Side-chain swaps in a nanobody against a bacterial CPCC family cysteine-rich protein

The target is a CPCC family cysteine-rich protein from bacteria: MIQSSSVCCPCCGHRTLRERGAFEICPVCFWQDDGQDEHNAAESLGGPNEISLSEGRSNYKLFGASRRQDLTHVRLPRPDERVGDA

The starting nanobody, numbered sequentially rather than by an antibody scheme: EVQLLESGGGLVQAGDSLRLSCAASGRTSSLYSMGWFRQAPGKEREFVAAIRWRDGNTYYADSVKGRFTISRDNAKNTVYLQMNSLKPEDTAIYYCAAVLLTPDPDYGGSIPTHYWGQGTQVTVSS

This is the structural model for those sequences.
């Protein structure tokens, strides 16, 4: 089964989303893409992540998920989802 | 395979209220969240409100807090967006969105699947 994913998740950087700002959940880090990007990364926008994008990014680097409560949902990226190190 | 059917849009004057509905049909047993996005002409789509199915927690964009309320009807797999004190800047196509979450047998974790409605126009005249 082939699933087309063409854009990178703003939280973990893996190629896991079909489009930005479309409410999609990244299956790797479980960030729900509410449209946050570099210009508002330090702010919480009131969306379902409850934390800022900057916090989610730090969390992913530290323990592999955007939030600790999502650790049961996340997974390692597939080879076709990894950017730059294929 | 989930279908989302929005209704309730229309043309109103500033200060009026509208209530949008979005009914989910099909295989909804794995429903994780539902919510609303909107897109005004010439702008990017933006988050409006969402409800998490498991605990009923609600989330709102700052621009609509205090004016909009998202709710659900458990029996109908339907969410509602009550929009009060409407302003001309609320004019947009409002899209219903849903996320289903099922276990991933191959990689562990969960597989999110995303669905969108076709949108309903809300126009607020000054």
């Amino acid at each position: 089964m082939i699933q087309s994913s063409s854009v990178c998740c703003p939280c973990c950087g893996h190629r896991t989303l079909r489009e930005r700002g479309a409410f999609e959940i990244c299956p790797v880090c479980f960030w729900q893409d509410d449209g946050q990007d570099e210009h508002n990364a330090a702010e919480s926008l009131g969306g379902p992540n409850e934390i800022s994008l900057s916090e989610g990014r730090s969390n992913y680097k530290l323990f592999g998920a955007s939030r600790r409560q999502d650790l049961t949902h996340v997974r390692l990226p597939r080879p076709d989802e990894r950017v730059g190190d294929a | 395979e989930v279908q989302l059917l929005e209704s309730g849009g229309g043309l109103v004057q500033a200060g009026d209220s509208l209530r949008l509905s979005c009914a989910a049909s099909g295989r909804t047993s794995s429903l994780y969240s539902m919510g609303w996005f909107r897109q005004a002409p010439g702008k990017e789509r933006e988050f409006v409100a969402a409800i998490r199915w498991r605990d009923g927690n609600t989330y709102y964009a700052d621009s609509v807090k205090g004016r909009f309320t998202i709710s659900r009807d458990n029996a109908k797999n339907t969410v509602y967006l009550q929009m009060n004190s409407l302003k001309p800047e609320d004019t947009a196509i409002y899209y219903c969105a849903a996320v289903l979450l099922t276990p991933d047998p191959d990689y562990g974790g969960s597989i999110p699947t995303h669905y969108w409605g076709q949108g309903t126009q809300v126009t607020v005249s000054s």

All structures and binding outcomes here are computed predictions, and none has been tested by experiment.

The first variant combines S33T in the binder's CDR1 with S110T and H114N in CDR3. Against the starting design, the predicted outcome is a wash. T33 rests on the target's F23, which serine only grazes. T110 keeps serine's packing and hydrogen bonds with target H73, including the one between backbones. N114 still lies against target E24 but trades histidine's hydrogen bond to the I25 backbone for bonds to the backbone of A22 and F23. These conservative swaps seem to exchange like for like, and the starting design stays.

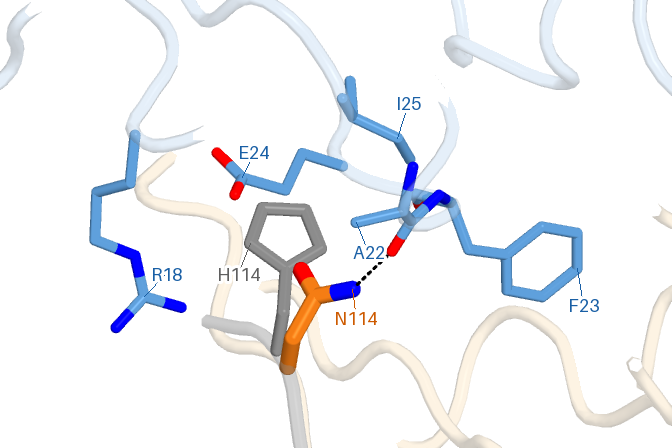
H114N near target A22, F23, E24 and I25, with the old side chain in gray, the new one in orange and target residues in blue. Here and below, any dashes link polar atoms that lie close in one sampled model; a bond that most other predictions lack is treated as absent in the text.

Y32L, in CDR1, is likely to be very detrimental to binding relative to the starting design. The tyrosine packs against target I25, while the leucine variant yields no reliable model of the complex. Leucine is hydrophobic too, so the tyrosine's reach or flat ring may be what matters.

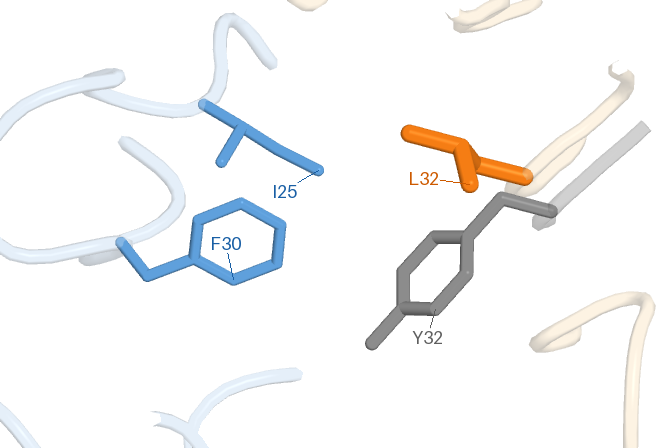
Y32L beside target I25 and F30.

As a result of P112D in CDR3, predicted affinity falls sharply. Proline sits on the target's nonpolar I25 and P27, and with aspartate no dependable binding position emerges. A charge is probably costly on this patch, and the loop also loses proline's rigidity.

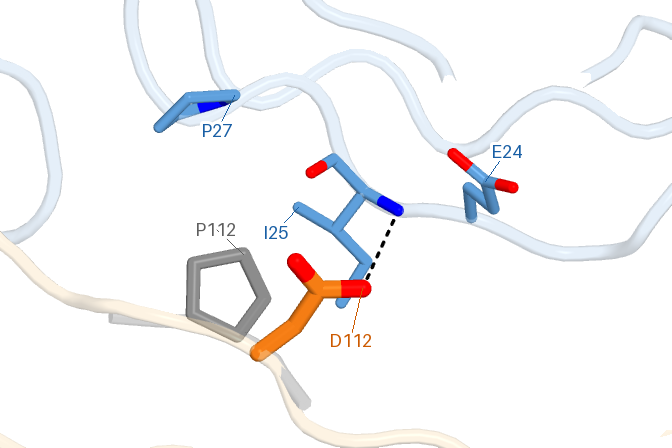
P112D beside target E24, I25 and P27.

Following L101V, also in CDR3, modelled binding is enhanced. Leucine touches target F30 and H73, whereas valine keeps only F30. Elsewhere, binder S33 settles onto target F23 and binder R52 gains a hydrogen bond to the backbone of target P48. The shorter side chain may let neighboring loops seat more closely. This becomes the best design so far.

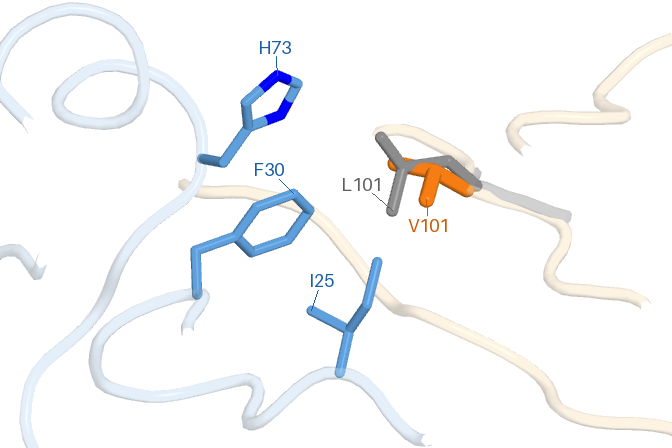
L101V among target I25, F30 and H73.

For S33N in CDR1 with T113E and H114V in CDR3, the computed outcome against the best design so far is a gain. N33 packs on target F23 and hydrogen-bonds to target Q32, as serine does by now, and neither residue at 113 holds a lasting contact. V114 gives up histidine's bond to the target's I25 backbone and lies against F23 as well as E24. That nonpolar contact is a plausible contributor, but the three swaps cannot be separated. All are carried forward.

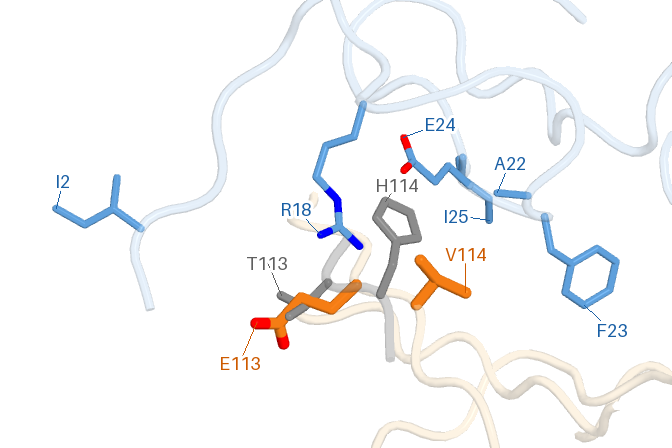
H114V and T113E, with target A22, F23, E24 and I25 among the residues drawn.

Y32M is expected to be strongly detrimental relative to the best design so far. The CDR1 tyrosine now spans target I25 and F30, and methionine reaches only F30. Binder S110 and P112 pick up contact with F30, but V114 loses target F23 and framework W116 loses a hydrogen bond to the target's A22 backbone. A flexible chain appears to be a poor substitute for the ring.

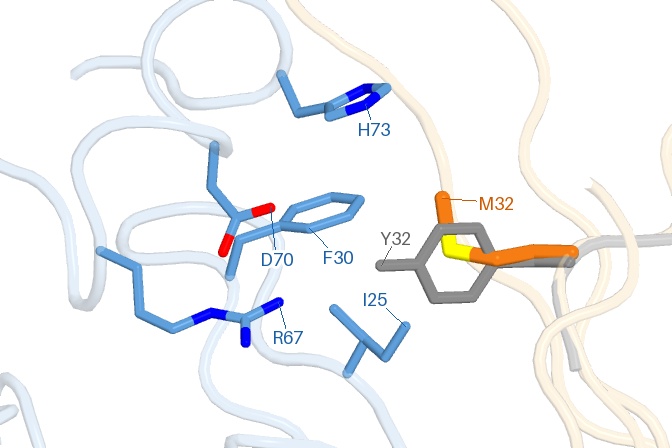
Y32M with target I25, F30, R67, D70 and H73.

With Y32T in CDR1 and V99Y in CDR3, predicted affinity decreases steeply. T32 leaves target F30 and only brushes I25. Valine at 99 packs on target F23 and I25, while Y99 keeps F23 and bonds to the A22 backbone. The binder shifts, and its N33 and F37 come off F23, although Y59 moves onto it. Neither residue now covers I25 well, which may explain the loss, though either swap could be responsible.

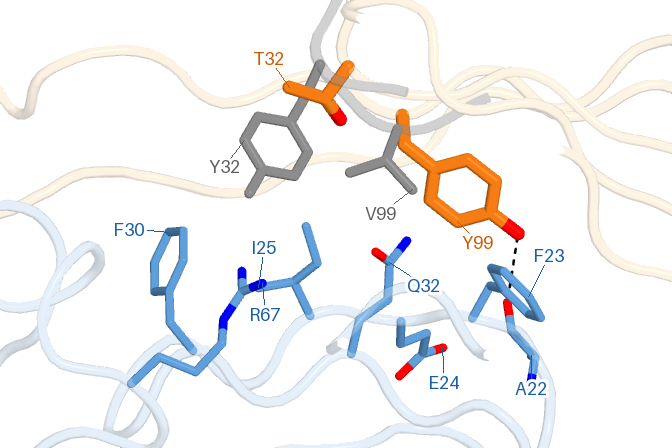
V99Y and Y32T around target A22, F23, I25 and F30.

After G35S in CDR1 and Y59L in CDR2, computed binding improves. Glycine skims target F23, and serine makes no stable contact. L59 keeps tyrosine's packing on target P48 and E50 but drops G47 and the hydrogen bond to E50. The binder repositions: its N33 leaves F23, and its Y32 moves from target I25 and F30 to pack on H73 and hydrogen-bond with Q69 and D70. The gain may come from this arrangement, which uses both the ring and the hydroxyl of Y32. Both swaps enter the best design so far, with neither singled out as the cause.

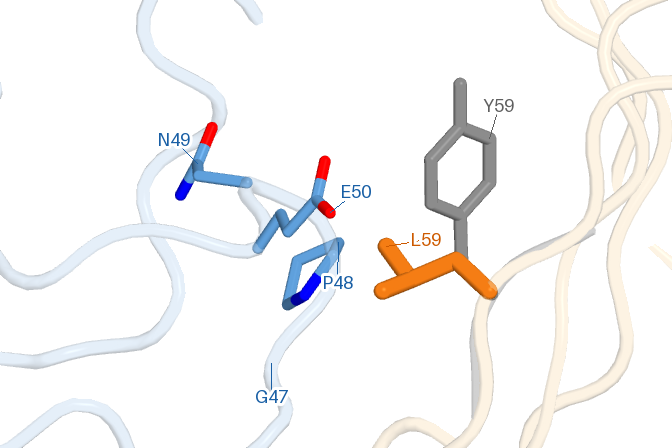
Y59L by target G47, P48, N49 and E50, with the old binder laid onto the new pose.

The predicted outcome for D104K, S110T and P112F, all in CDR3, is a heavy loss against the best design so far. Beforehand, D104 is just within reach of target R75, S110 bonds to H73, and P112 covers I25, P27 and F30. Afterward, the complex cannot be modelled with confidence. S110T was tolerated in an earlier combination, so suspicion falls more on phenylalanine's bulk or on placing lysine near an arginine.

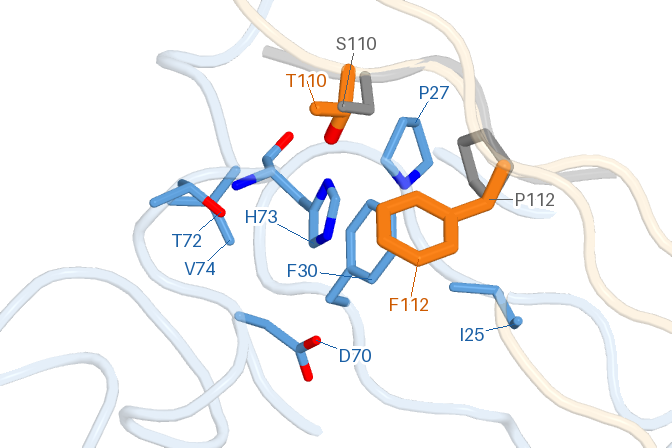
P112F and S110T near target I25, P27, F30 and H73, with the variant laid onto the earlier design's pose.

S110N with P112V, both in CDR3, is likely detrimental to binding compared with the best design so far. V112 touches the same target residues as proline: I25, P27 and F30. N110 bonds to the backbone of target T72 and H73 but loses serine's packing and backbone-to-backbone pairing with H73. A new salt bridge from binder D104 to target R78 does not make up the difference. The altered hold on H73 or a less rigid loop could account for the decline.

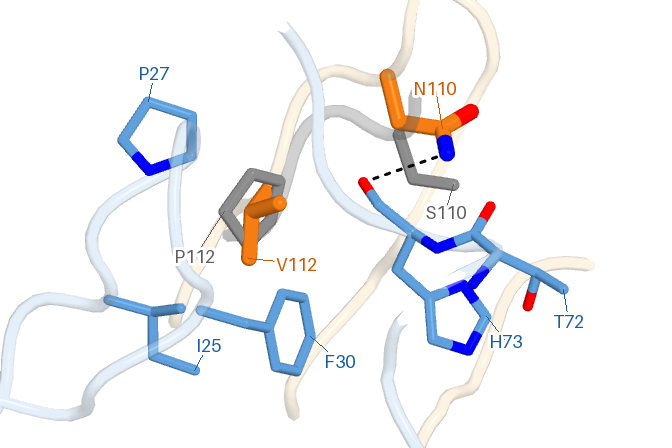
P112V and S110N with target I25, P27, F30, T72 and H73.

As a result of G108R and V114D in CDR3, expected affinity drops greatly. G108 lies at the edge of target R75 and V114 now packs on target I25, but the variant finds no convincing placement. Arginine would bring bulk and like charge toward R75, and aspartate would put a charge against a hydrophobic side chain. Either could be enough.

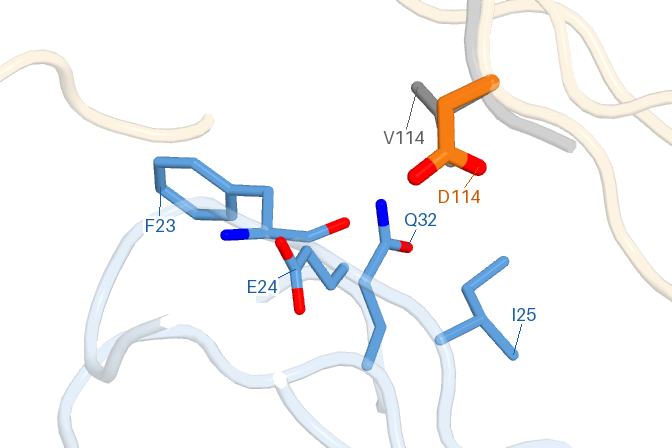
V114D near target F23, E24, I25 and Q32, with the variant laid onto the earlier design's pose.

Following G108T alone, modelled binding is greatly reduced. Glycine has only marginal contact with target R75, and threonine has as little with V74. Elsewhere, binder Y32 loses its bond to target Q69 and V114 leaves I25, while D104 and Y107 gain contacts with target arginines. The contacts do not readily explain so large a loss. The CDR3 loop may need a backbone shape that glycine adopts most easily.

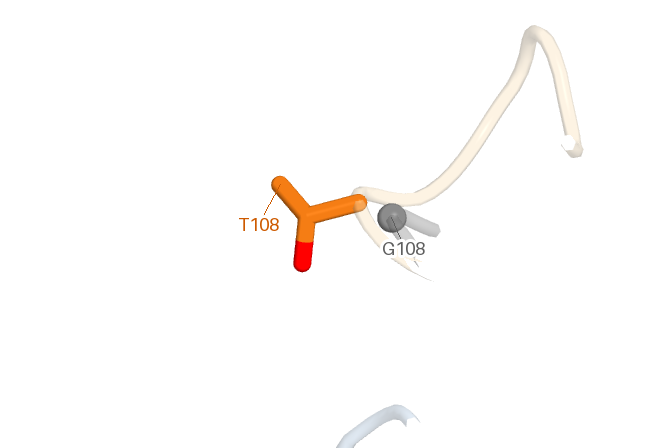
G108T, with no target residue close enough to be drawn.

For Y32R in CDR1, the computed outcome against the best design so far is a large loss. Tyrosine bonds to target Q69 and D70 and packs on H73. Arginine forms a salt bridge with D70 and touches F30, but also comes close to the target's positive R67. The binder shifts, its R45 losing target F23 and its R52 losing Q69. Repulsion may contribute, but the uncharged replacements also fared badly, so the missing aromatic side chain is the likelier common cause.

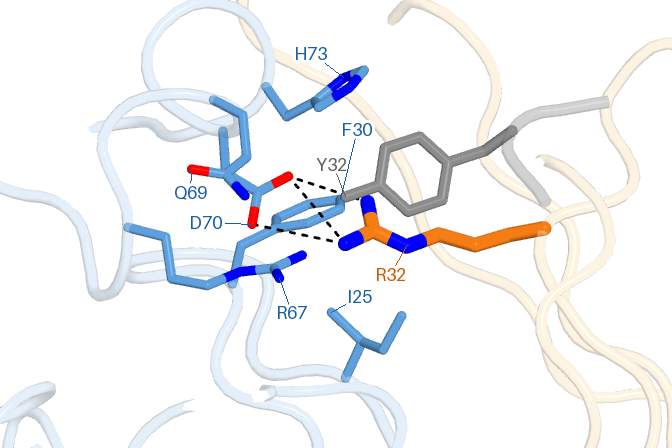
Y32R among target F30, R67, Q69, D70 and H73.

V99T, in CDR3, is likely neutral for binding relative to the best design so far. Both residues pack on target I25, and threonine's similar branched shape seems sufficient despite its hydroxyl. Valine stays.

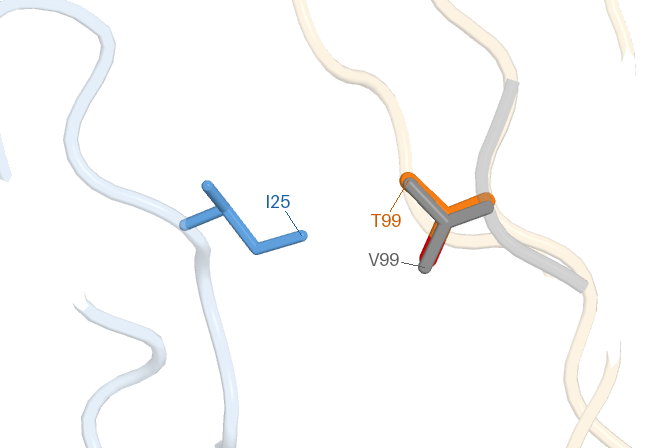
V99T beside target I25.

With R52L in CDR2 and G109I and P112V in CDR3, predicted affinity decreases sharply. In the best design so far, R52 hydrogen-bonds to target Q69, G109 runs lightly along target T72 to R75, and P112 covers I25, P27 and F30. The variant gives no trustworthy complex. P112V did less harm in its earlier pairing, which suggests an added cost from losing arginine's bond or crowding isoleucine into glycine's place.

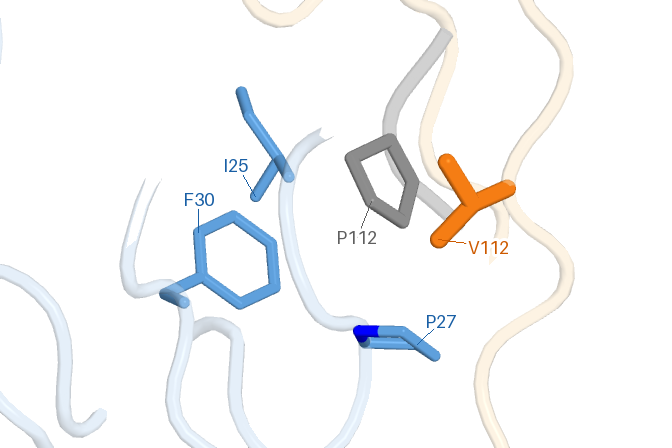
P112V with target I25, P27 and F30.

Following V101N and G108D in CDR3, computed binding is much reduced. N101 stays on target F30 and replaces valine's packing on H73 with a hydrogen bond. D108, like glycine, hardly meets target R75 and forms no salt bridge. The binder moves, its S110 losing the hydrogen bonds to H73 and its Y32 the bond to Q69. This fits a need for glycine at 108, although a polar residue at 101 may also hurt.

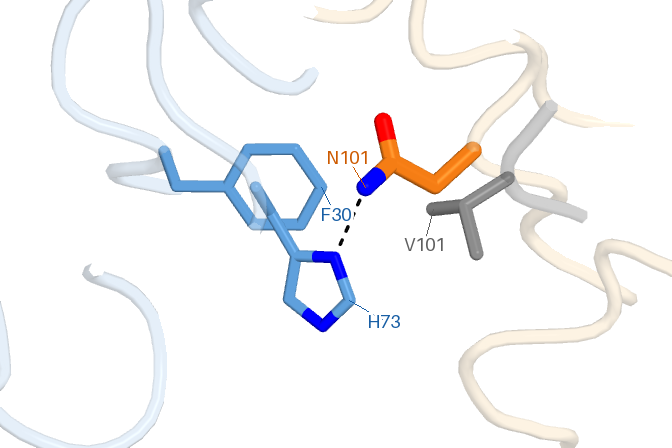
V101N beside target F30 and H73.

The best design overall carries S33N, G35S, Y59L, L101V, T113E and H114V. Its modelled interface is confident, and it is predicted to bind far better than the starting design.

Its sequence is: EVQLLESGGGLVQAGDSLRLSCAASGRTSSLYNMSWFRQAPGKEREFVAAIRWRDGNTLYADSVKGRFTISRDNAKNTVYLQMNSLKPEDTAIYYCAAVLVTPDPDYGGSIPEVYWGQGTQVTVSS

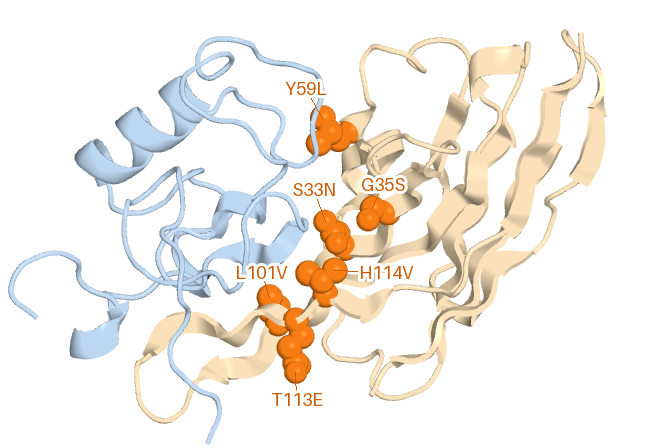
The whole final complex, with the target in pale blue, the binder in pale orange and side chains that differ from the start as orange spheres.

The predictions favor covering the target's I25, P27 and F30 with compact, uncharged side chains: proline at binder position 112, valine at 101 and 114, and valine or threonine at 99. They favor tyrosine at binder position 32, with its ring on target H73 and hydrogen bonds to Q69 and D70. A small hydroxyl-bearing residue at 110 preserves the backbone pairing with H73, and binder R52 adds a bond to Q69. Around this core, binder L59 and F47 cover target P48, framework F37, R45 and W116 meet target F23, and binder Y107 rests on target R78, though none of these was tested alone.

The predictions argue against replacing binder Y32, P112 or G108. On evidence from combined swaps only, they also discourage a charge at 114 and added bulk at 99 or 109. In these models, a new salt bridge or hydrogen bond does not compensate for disturbing the fit around target I25 and H73.